Reading a helical binder against the MsrA surface

The surface covered here is mostly helical: it runs from Lys27 and Lys31 through Tyr157, Lys158, Pro161, Ser162, Tyr164, Gly165, Arg166, Phe168, Val169 and Gly170 to Ala174, Gly175, Glu178 and Arg179, with Asn160 and Glu186 contributing from loops. It offers greasy and aromatic patches, small residues that leave little cover, and charges of both signs. The target is peptide methionine sulfoxide reductase MsrA, an enzyme that repairs oxidized methionine; the sequence used may be one domain of it. The binder is a 67-residue helical minibinder. Nothing here was measured in a laboratory: the structures and the binding outcomes are all computational predictions.

Target sequence: MENLSPQSEATIEKATFAGGCFWCMVKPFHKYEGVLEVVSGYTGGHVPNPTYEQVCSETTGHYEAVQVTFDSAIISYPEILDIFWQSVDPTDAGGQFGDRGSSYKTAIFYHSEKQKEQAQQSKEKTQNSGPFQLPIVTPILPAQEFYPAEDYHQDYYKKNPSHYGRYFVGSGRAGFLERHWKKEAE
Starting binder sequence: HMSFEEFVDKMLDLAMQIQVSDDPDEPMKELDELMEEARKYIEDEEELKQLEELYEFIKELYEKRKQ

This is the structural model for those sequences.
């Protein structure tokens, strides 16, 4: 039988993040051992079962977000948070890069009081020791219902890499991440 | 040997270097070599078309850096 049982679920957790365009938020998590699934979707708003177009209209209160399912015995929530900070501009109060509006803002959605405390500590650490000169404005919010996006949006970077690449580089996200994280290591 | 996904990953890494590097000529040379390799090993026409489109976009970024 499968290696997934009720007892093994004790180490399986979810982490939910908004970091702007959810096409760009999947790949950073997928490459790490212990990350079991990354789903693109919508959360934080008041409209149930929203469509992509409804969320883009900014009338639903939803963020574009990803939900990461991970094994905490292999990769910790603080390590998942570090990936998040390396994927966004957390000092941008109006969106992310070329994408402006409330649905593209950053947020951390915690699933437990322990996650809330860890997110608060991680935010303070990143502010003090990370590459950002401006205040981190990313809110730490309780998790709400997560609505998976339409199938077309799932794993978009694999399905349409030309369009994904033009967006990832052309929006300014790629250059921002390279300047803040890889340039420091060089 | 490299998969389609691996070619995409490497091309995007080179694009980032071309966009911000002090010397974009070196990553551009690596990109040219990578695309030659992709043409040799990628048999799926749609996959190759995707790589060619991405390659041409990155060349445009490079050309803007040289202006």
């Amino acid at each position: 039988m499968e290696n997934l049982s009720p007892q093994s679920e004790a180490t399986i957790e979810k982490a939910t993040f908004a970091g702007g365009c959810f096409w760009c938020m999947v790949k950073p998590f997928h490459k790490y051992e212990g990350v079991l699934e990354v789903v693109s979707g919508y959360t934080g708003g008041h409209v149930p079962n929203p469509t992509y177009e409804q969320v883009c209209s900014e009338t639903t209160g939803h963020y574009e977000a990803v939900q990461v399912t991970f094994d905490s015995a292999i990769i910790s929530y603080p390590e998942i948070l570090d990936i998040f900070w390396q994927s966004v501009d957390p000092t941008d109060a109006g969106g992310q890069f070329g994408d402006r509006g409330s649905s593209y803002k950053t947020a951390i959605f915690y699933h437990s009081e322990k996650q809330k405390e860890q997110a608060q500590q991680s935010k303070e650490k990143t502010q003090n020791s990370g590459p950002f000169q401006l205040p981190i404005v990313t809110p730490i919010l309780p998790a709400q219902e997560f609505y998976p996006a339409e199938d077309y949006h799932q794993d978009y970077y694999k399905k349409n890499p030309s369009h994904y690449g033009r967006y990832f580089v052309g929006s300014g996200r790629a250059g921002f991440l390279e300047r803040h994280w890889k340039k420091e290591a060089e | 040997h490299m998969s389609f996904e691996e070619f995409v990953d490497k091309m995007l890494d080179l694009a980032m270097q071309i966009q911000v590097s002090d010397d974009p000529d070196e990553p551009m040379k690596e990109l040219d070599e990578l695309m030659e390799e992709a043409r040799k090993y990628i048999e799926d026409e749609e996959e190759l078309k995707q790589l060619e489109e991405l390659y041409e976009f990155i060349k445009e970024l490079y050309e803007k850096r040289k202006q």

The starting design is the first baseline, and a swap joins the baseline only when it is predicted to improve on it. The model does not settle on how this starting design sits against the target, so the first contacts cannot be read.

Trial 1 is V20K, near the end of the binder's helix 1. The swap exchanges a compact greasy side chain for a long, positively charged one, and Val20 has no readable contact beforehand. Seemingly, the V20K variant's predicted affinity for the target is lower than the baseline's, so Val20 stays. Lys20 has no dependable placement either. The contacts therefore explain nothing, though a charge replacing a greasy group may be part of the cost.

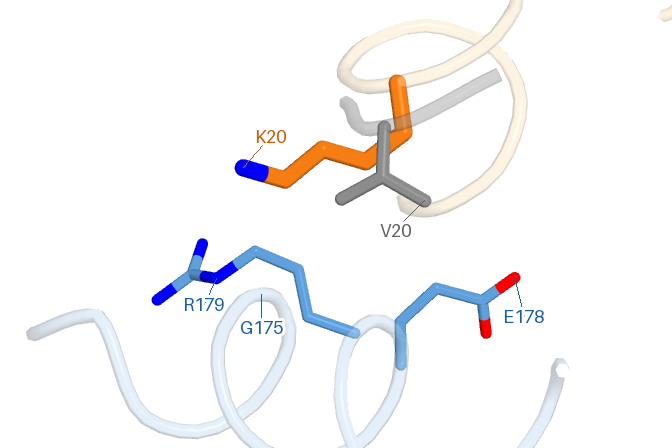
Close-up of V20K near target residues Gly175, Glu178 and Arg179, with the old side chain gray, the new one orange and the target's residues blue. In every panel, a dashed line is a polar contact in that particular model; the text follows the consensus of the predictions, so the two can differ.

Trial 2 is E5I/L12Y, both in helix 1. Glu5 gives up its negative charge for a greasy side chain, and Leu12 becomes a larger aromatic with a hydroxyl. Neither old residue has a contact that can be trusted. With E5I/L12Y, binding is predicted to weaken, and the baseline is unchanged. The new residues are no better placed, so the result can be neither explained nor divided between the swaps.

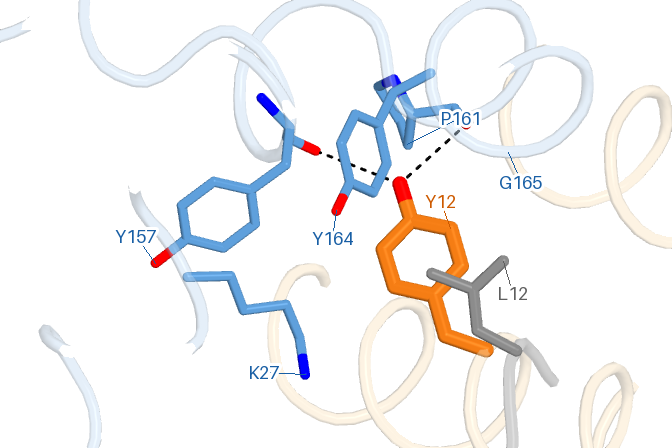
Close-up of L12Y near target residues Lys27, Tyr157, Pro161, Tyr164 and Gly165.

Trial 3 is Q19T, late in helix 1, which trades a long polar side chain for a short one. Gln19 starts without a defined partner. In our computational screen, Q19T is predicted to leave binding about unchanged, and Gln19 is kept. Thr19 makes only a glancing approach to the target's Val169, which fits a small effect.

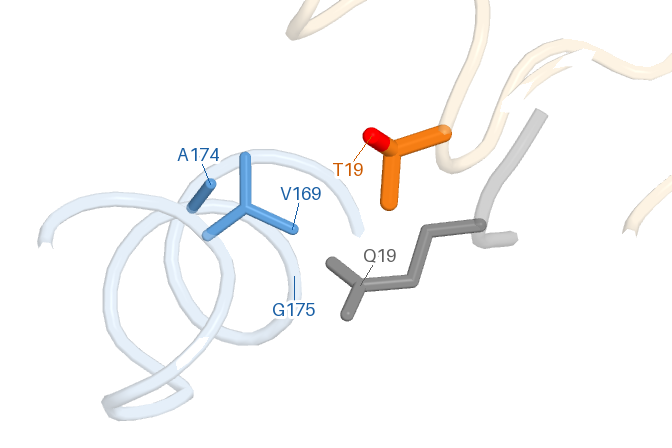
Close-up of Q19T near target residues Val169, Ala174 and Gly175.

Trial 4 is Q19Y/F57D. Position 19 receives a bulky aromatic, while position 57, in helix 3, loses an aromatic ring and gains a negative charge. Neither original side chain can yet be located on the target. In comparison to the baseline, the binder carrying Q19Y/F57D shows a predicted loss of affinity, and neither swap is carried forward. The new side chains are equally unplaced, so the pair cannot be untangled.

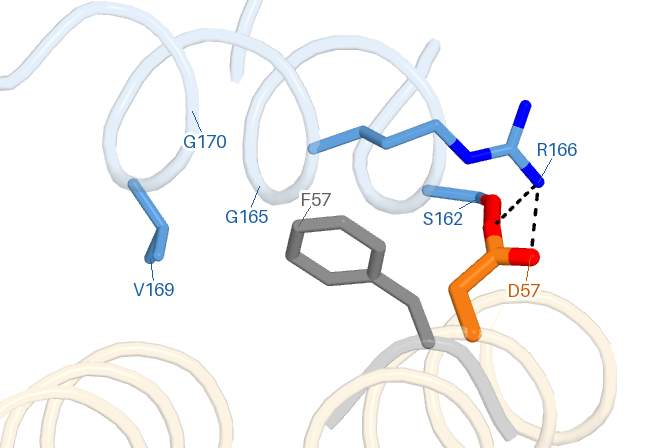
Close-up of F57D near target residues Ser162, Gly165, Arg166, Val169 and Gly170.

Trial 5 is V8L/D13E, two conservative swaps in helix 1. Each lengthens a side chain while keeping its character, greasy at 8 and negative at 13. Neither old residue has a readable contact. In this assessment of V8L/D13E, the binder is predicted to outperform the baseline, and both swaps become part of it. Leu8 now rests against the target's Pro161, while Glu13 finds no lasting partner. Leucine's extra reach may help, but the two arrived together and the credit stays shared. From here the baseline's contacts can be read.

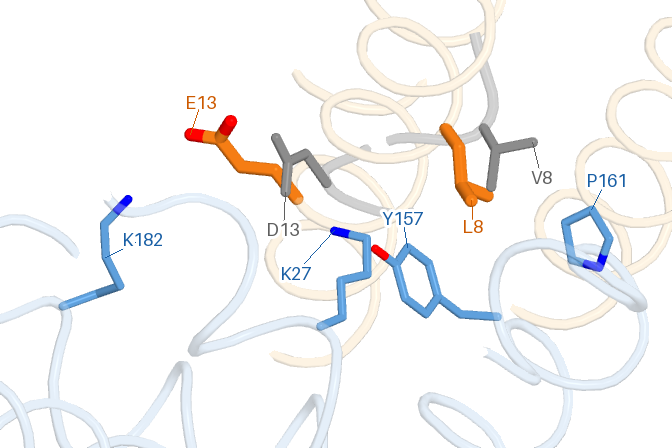
Close-up of V8L/D13E near target residues Lys27, Tyr157, Pro161 and Lys182.

Trial 6 returns to Q19T, now on the new baseline. Here the Gln19 side chain hydrogen-bonds to the backbone of the target's Val169 and Gly175 and lies against both residues. Seemingly, the Q19T variant's predicted affinity is about the same as the baseline's, so Gln19 remains. Thr19 keeps only light contact with the two, and the binder's Leu61 comes away from Val169. The shorter side chain probably cannot reach as well, yet the prediction assigns little cost to that.

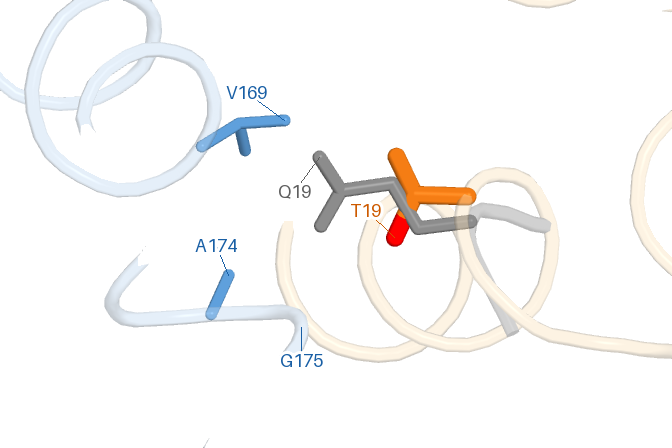
Close-up of Q19T, on the updated baseline, near target residues Val169, Ala174 and Gly175.

Trial 7 is E5Q/M16Y in helix 1. Glu5 only skims the target's Lys158, whereas Met16 is packed against Phe168, Ala174 and Glu178. The swaps remove a charge at 5 and put an aromatic ring at 16. With E5Q/M16Y, binding is predicted to weaken by a large margin, and the baseline stands. Neither new residue has a reliable position. A bulky ring at 16 may fit poorly, but the paired swap keeps that uncertain.

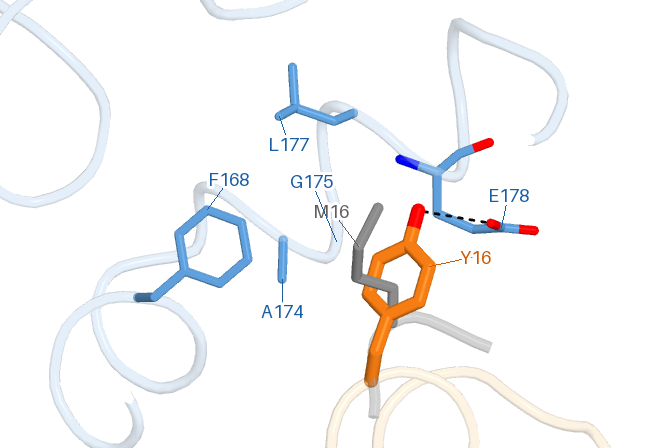
Close-up of M16Y near target residues Phe168, Ala174, Gly175, Leu177 and Glu178.

Trial 8 is D9W/F57W. Asp9, in helix 1, forms a salt bridge with the target's Lys27; Phe57, in helix 3, packs against Arg166 and Val169. Both become tryptophan, the largest side chain. In our computational screen, D9W/F57W is predicted to weaken binding, and both originals stay. The placement of both tryptophans is unclear. Tryptophan cannot replace aspartate's charge, which is a plausible loss, though the share due to each swap is unknown.

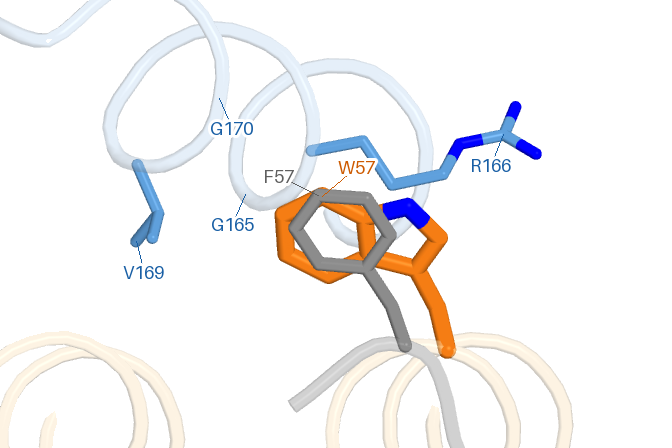
Close-up of F57W near target residues Gly165, Arg166, Val169 and Gly170.

Trial 9 is M16R/V20T. Met16 packs on Phe168, Ala174 and Glu178, and Val20 packs on Gly175, Glu178 and Arg179. The swaps bring a long positive side chain to 16 and a more polar one to 20. In comparison to the baseline, the binder carrying M16R/V20T shows a predicted loss of affinity, and it is set aside. Neither replacement has a dependable contact. Both swaps add polarity where greasy side chains had packed, a likely but unseparated cost.

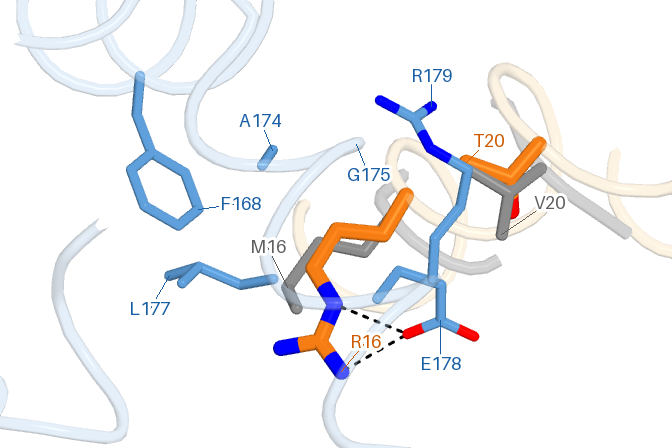
Close-up of M16R/V20T near target residues Phe168, Ala174, Gly175, Leu177, Glu178 and Arg179.

Trial 10 is E5Y/M16E. Glu5 again has only its faint touch on Lys158, and Met16 its packing on Phe168, Ala174 and Glu178. An aromatic comes in at 5 and a negative charge at 16. In this assessment of E5Y/M16E, the binder is predicted to underperform the baseline, which does not change. Both new residues lack a trustworthy placement. Glutamate at 16 would bring a negative charge towards the target's Glu178, a possible penalty, but E5Y may matter too.

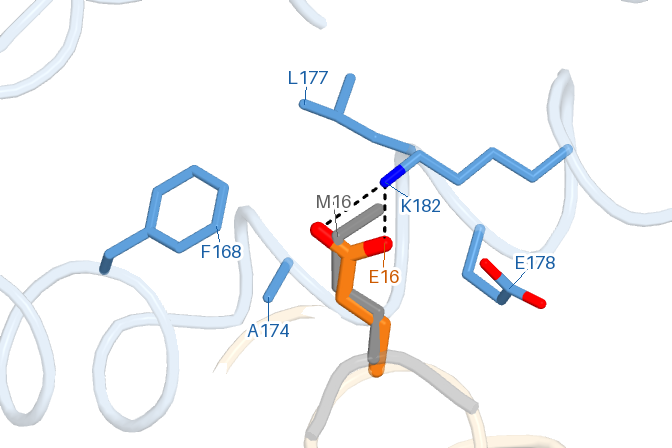
Close-up of M16E near target residues Phe168, Ala174, Leu177, Glu178 and Lys182.

Trial 11 is M16G/P24I. Met16 holds the same packing as before, and Pro24, in helix 2, has no lasting contact with the target. Glycine removes the whole side chain at 16; isoleucine puts a greasy one at 24. Seemingly, the M16G/P24I variant's predicted affinity is far higher than the baseline's, and both swaps are carried forward. Gly16 lightly meets Ala174, Gly175 and Glu178, while Ile24 still touches nothing steadily. Elsewhere, Leu8 moves from Pro161 to Tyr164, Leu12 packs on Phe168, and Glu13 pairs with Lys182; Glu53 loses its salt bridge with Arg166, and Leu61 its packing on Val169. Less bulk at 16 may allow a closer fit, but P24I could share the credit.

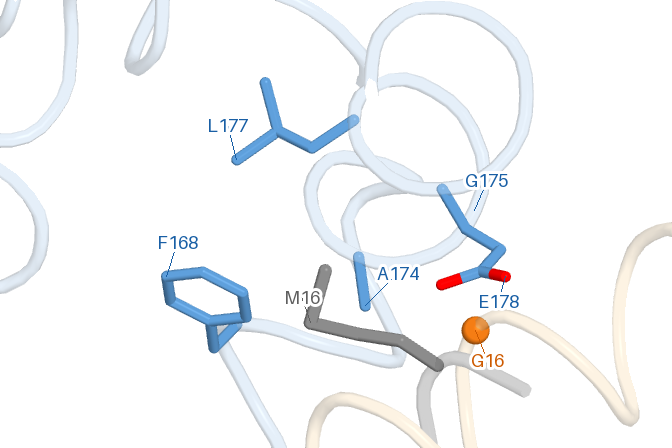
Close-up of M16G near target residues Phe168, Ala174, Gly175, Leu177 and Glu178.

Trial 12 is Q50E in helix 3. Gln50 packs on the target's Pro161 and Ser162, and its side chain hydrogen-bonds to the backbone of Ser162. The swap adds a negative charge at nearly the same size. With Q50E, predicted binding holds roughly steady, and Gln50 is retained. Glu50 reproduces every one of those contacts, which probably explains the small effect.

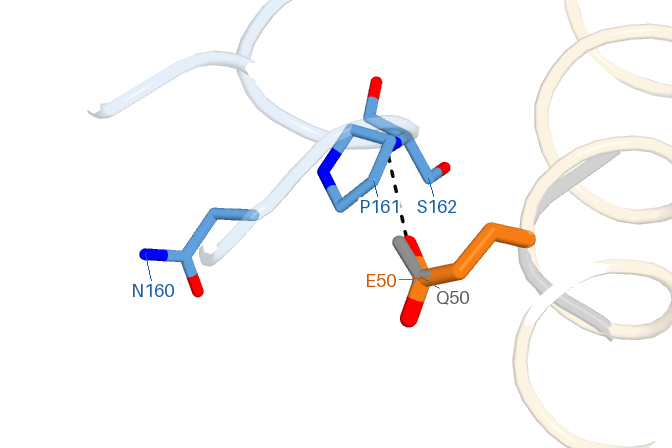
Close-up of Q50E near target residues Asn160, Pro161 and Ser162.

Trial 13 is E13M in helix 1. Glu13 has a mixed position: it forms a salt bridge with the target's Lys182 but sits near the like-charged Glu178. Methionine removes the charge. In our computational screen, E13M is predicted to leave binding about unchanged, so Glu13 stays. Met13 only grazes Glu178. Losing an attraction and a repulsion together may roughly cancel.

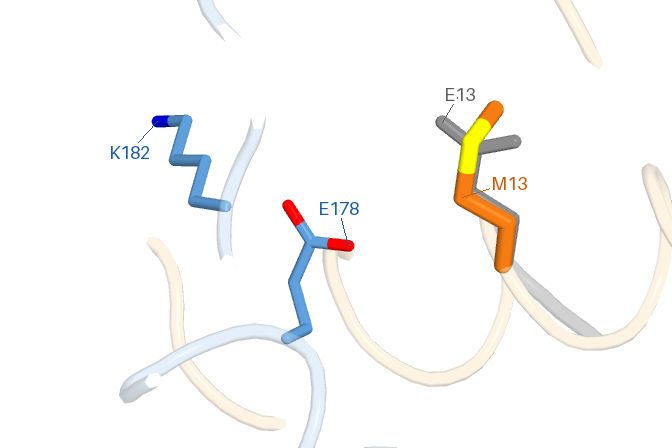
Close-up of E13M near target residues Glu178 and Lys182.

Trial 14 is V20A/L54F. Val20 packs on Gly175, Glu178 and Arg179; Leu54, in helix 3, packs on Gly165 and Arg166. One side chain shrinks and the other gains an aromatic ring. In comparison to the baseline, the binder carrying V20A/L54F shows a predicted loss of affinity, and both originals remain. Ala20 still meets the same three residues, and Phe54 adds Val169 to its two. However, Leu12 loses Gly165 and Gln19 loses its packing on Val169. Those losses may outweigh the gain, though neither swap can be singled out.

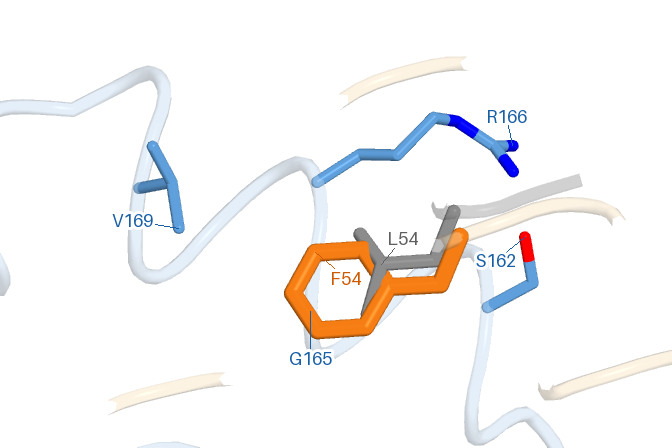
Close-up of L54F near target residues Ser162, Gly165, Arg166 and Val169.

Trial 15 is L12I in helix 1. Leu12 packs on the target's Tyr164, Gly165 and Phe168. Isoleucine is equally greasy and the same size, but branches differently. In this assessment of L12I, the binder is predicted to outperform the baseline, and Ile12 is carried forward. It keeps all three contacts and adds Val169. Glu53 regains its salt bridge with Arg166, while Gln19 loses its packing on Val169. The wider greasy contact is a reasonable explanation.

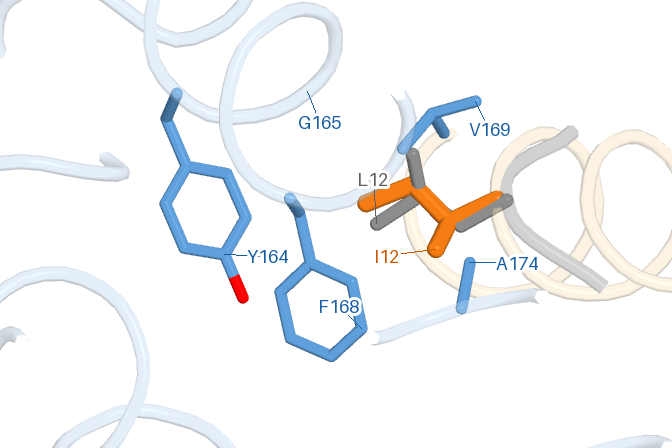
Close-up of L12I near target residues Tyr164, Gly165, Phe168, Val169 and Ala174.

Trial 16 is F7Y/S21L. Phe7, in helix 1, and Ser21, in the loop that follows, both lack a steady target contact. One swap adds a hydroxyl, the other a greasy side chain. Seemingly, the F7Y/S21L variant's predicted affinity is about the same as the baseline's, and neither swap is kept. Tyr7 and Leu21 also stay clear of steady contact, in line with the small effect, although Leu8 picks up packing on Pro161.

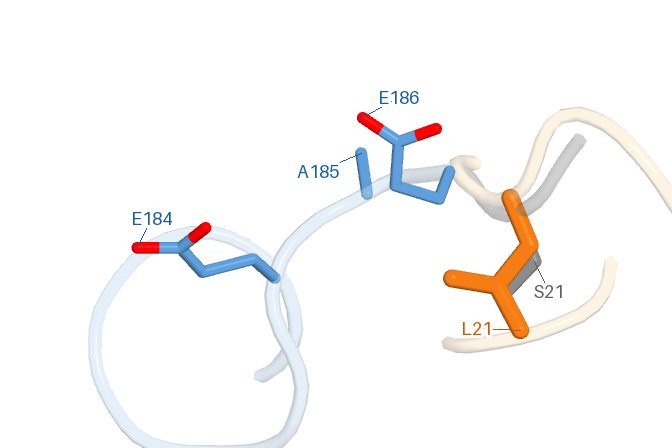
Close-up of S21L near target residues Glu184, Ala185 and Glu186.

Trial 17 is K10E in helix 1, a full reversal of charge. Lys10 forms a salt bridge with the target's Glu186, in a loop. With K10E, predicted binding holds about steady, and Lys10 stays. Glu10 has no lasting contact, and the salt bridge between Glu53 and Arg166 disappears as well. Why losing two salt bridges costs so little is not clear from the contacts.

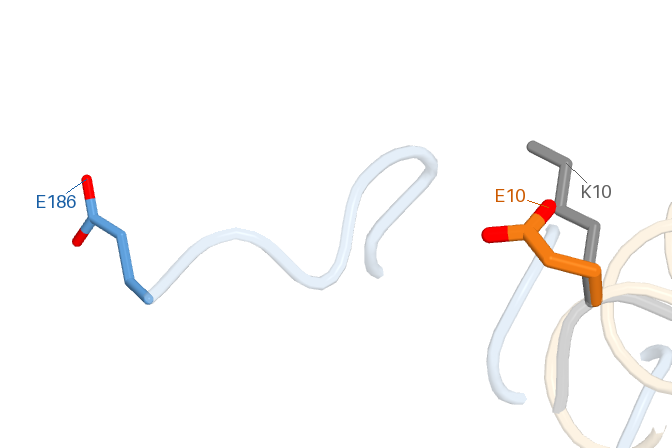
Close-up of K10E near target residue Glu186.

Trial 18 is F57L in helix 3. Phe57 packs on the target's Arg166 and Val169; leucine stays greasy but gives up the aromatic ring. In our computational screen, F57L is predicted to weaken binding by a large margin, and Phe57 is retained. Leu57 still packs on Arg166 but no longer on Val169, and Glu53 again loses its salt bridge with Arg166. The missing ring probably leaves part of this patch uncovered.

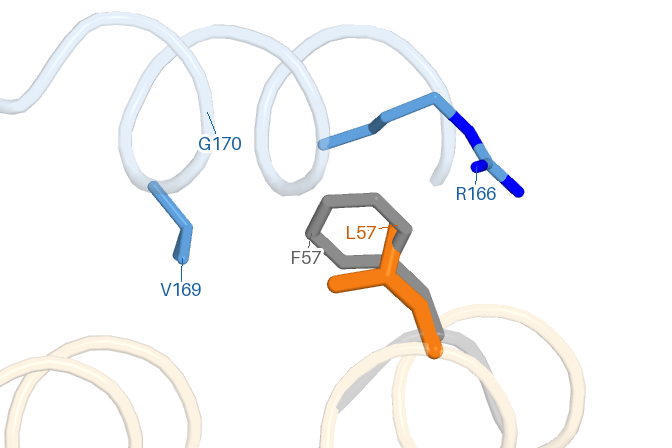
Close-up of F57L near target residues Arg166, Val169 and Gly170.

The best design overall is the baseline set at trial 15, which carries V8L, L12I, D13E, M16G and P24I. It is predicted to bind far better than the starting design, and its modelled interface is well defined.

Best binder sequence: HMSFEEFLDKMIELAGQIQVSDDIDEPMKELDELMEEARKYIEDEEELKQLEELYEFIKELYEKRKQ

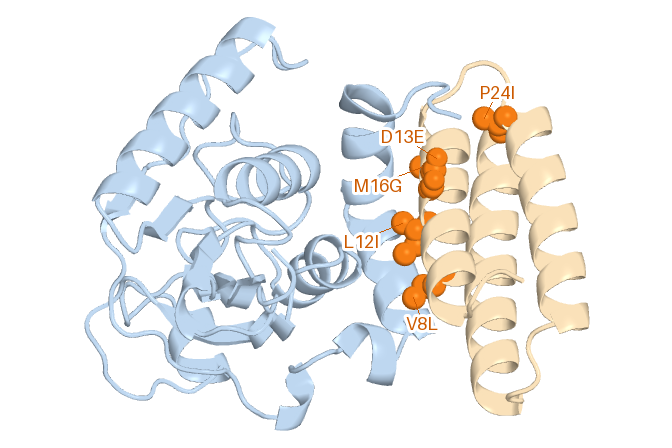
The whole final complex, with the target pale blue, the binder pale orange, and the side chains that differ from the start shown as orange spheres.

What the predictions favor is a greasy stripe along helix 1, backed by helix 3. Position 12 suits isoleucine, which covers Tyr164, Gly165, Phe168 and Val169. Position 8 appears to suit leucine, though that swap came with D13E. Position 20 favors valine: lysine alone is predicted to be worse, and threonine and alanine also fare worse, each alongside another swap. Position 57 wants phenylalanine against Arg166 and Val169. Leucine alone costs a great deal there, and aspartate and tryptophan do poorly in pairs.

Position 16 seems to want very little side chain. Glycine accompanies the largest gain, while tyrosine, arginine and glutamate accompany losses, but every one of these swaps had a partner.

Charge helps most plausibly at the Lys27 end, where Glu5 and Asp9 both form salt bridges in the best design. Every replacement tried at either position came with a loss, always in company, so keeping both acids is the cautious choice. Other polar positions look forgiving: threonine at 19, glutamate at 50, methionine at 13 and glutamate at 10 each change little. A salt bridge on this surface is therefore no guarantee of a predicted gain. The main things to avoid are bulk or charge at 16, lysine at 20, and the loss of the phenylalanine at 57.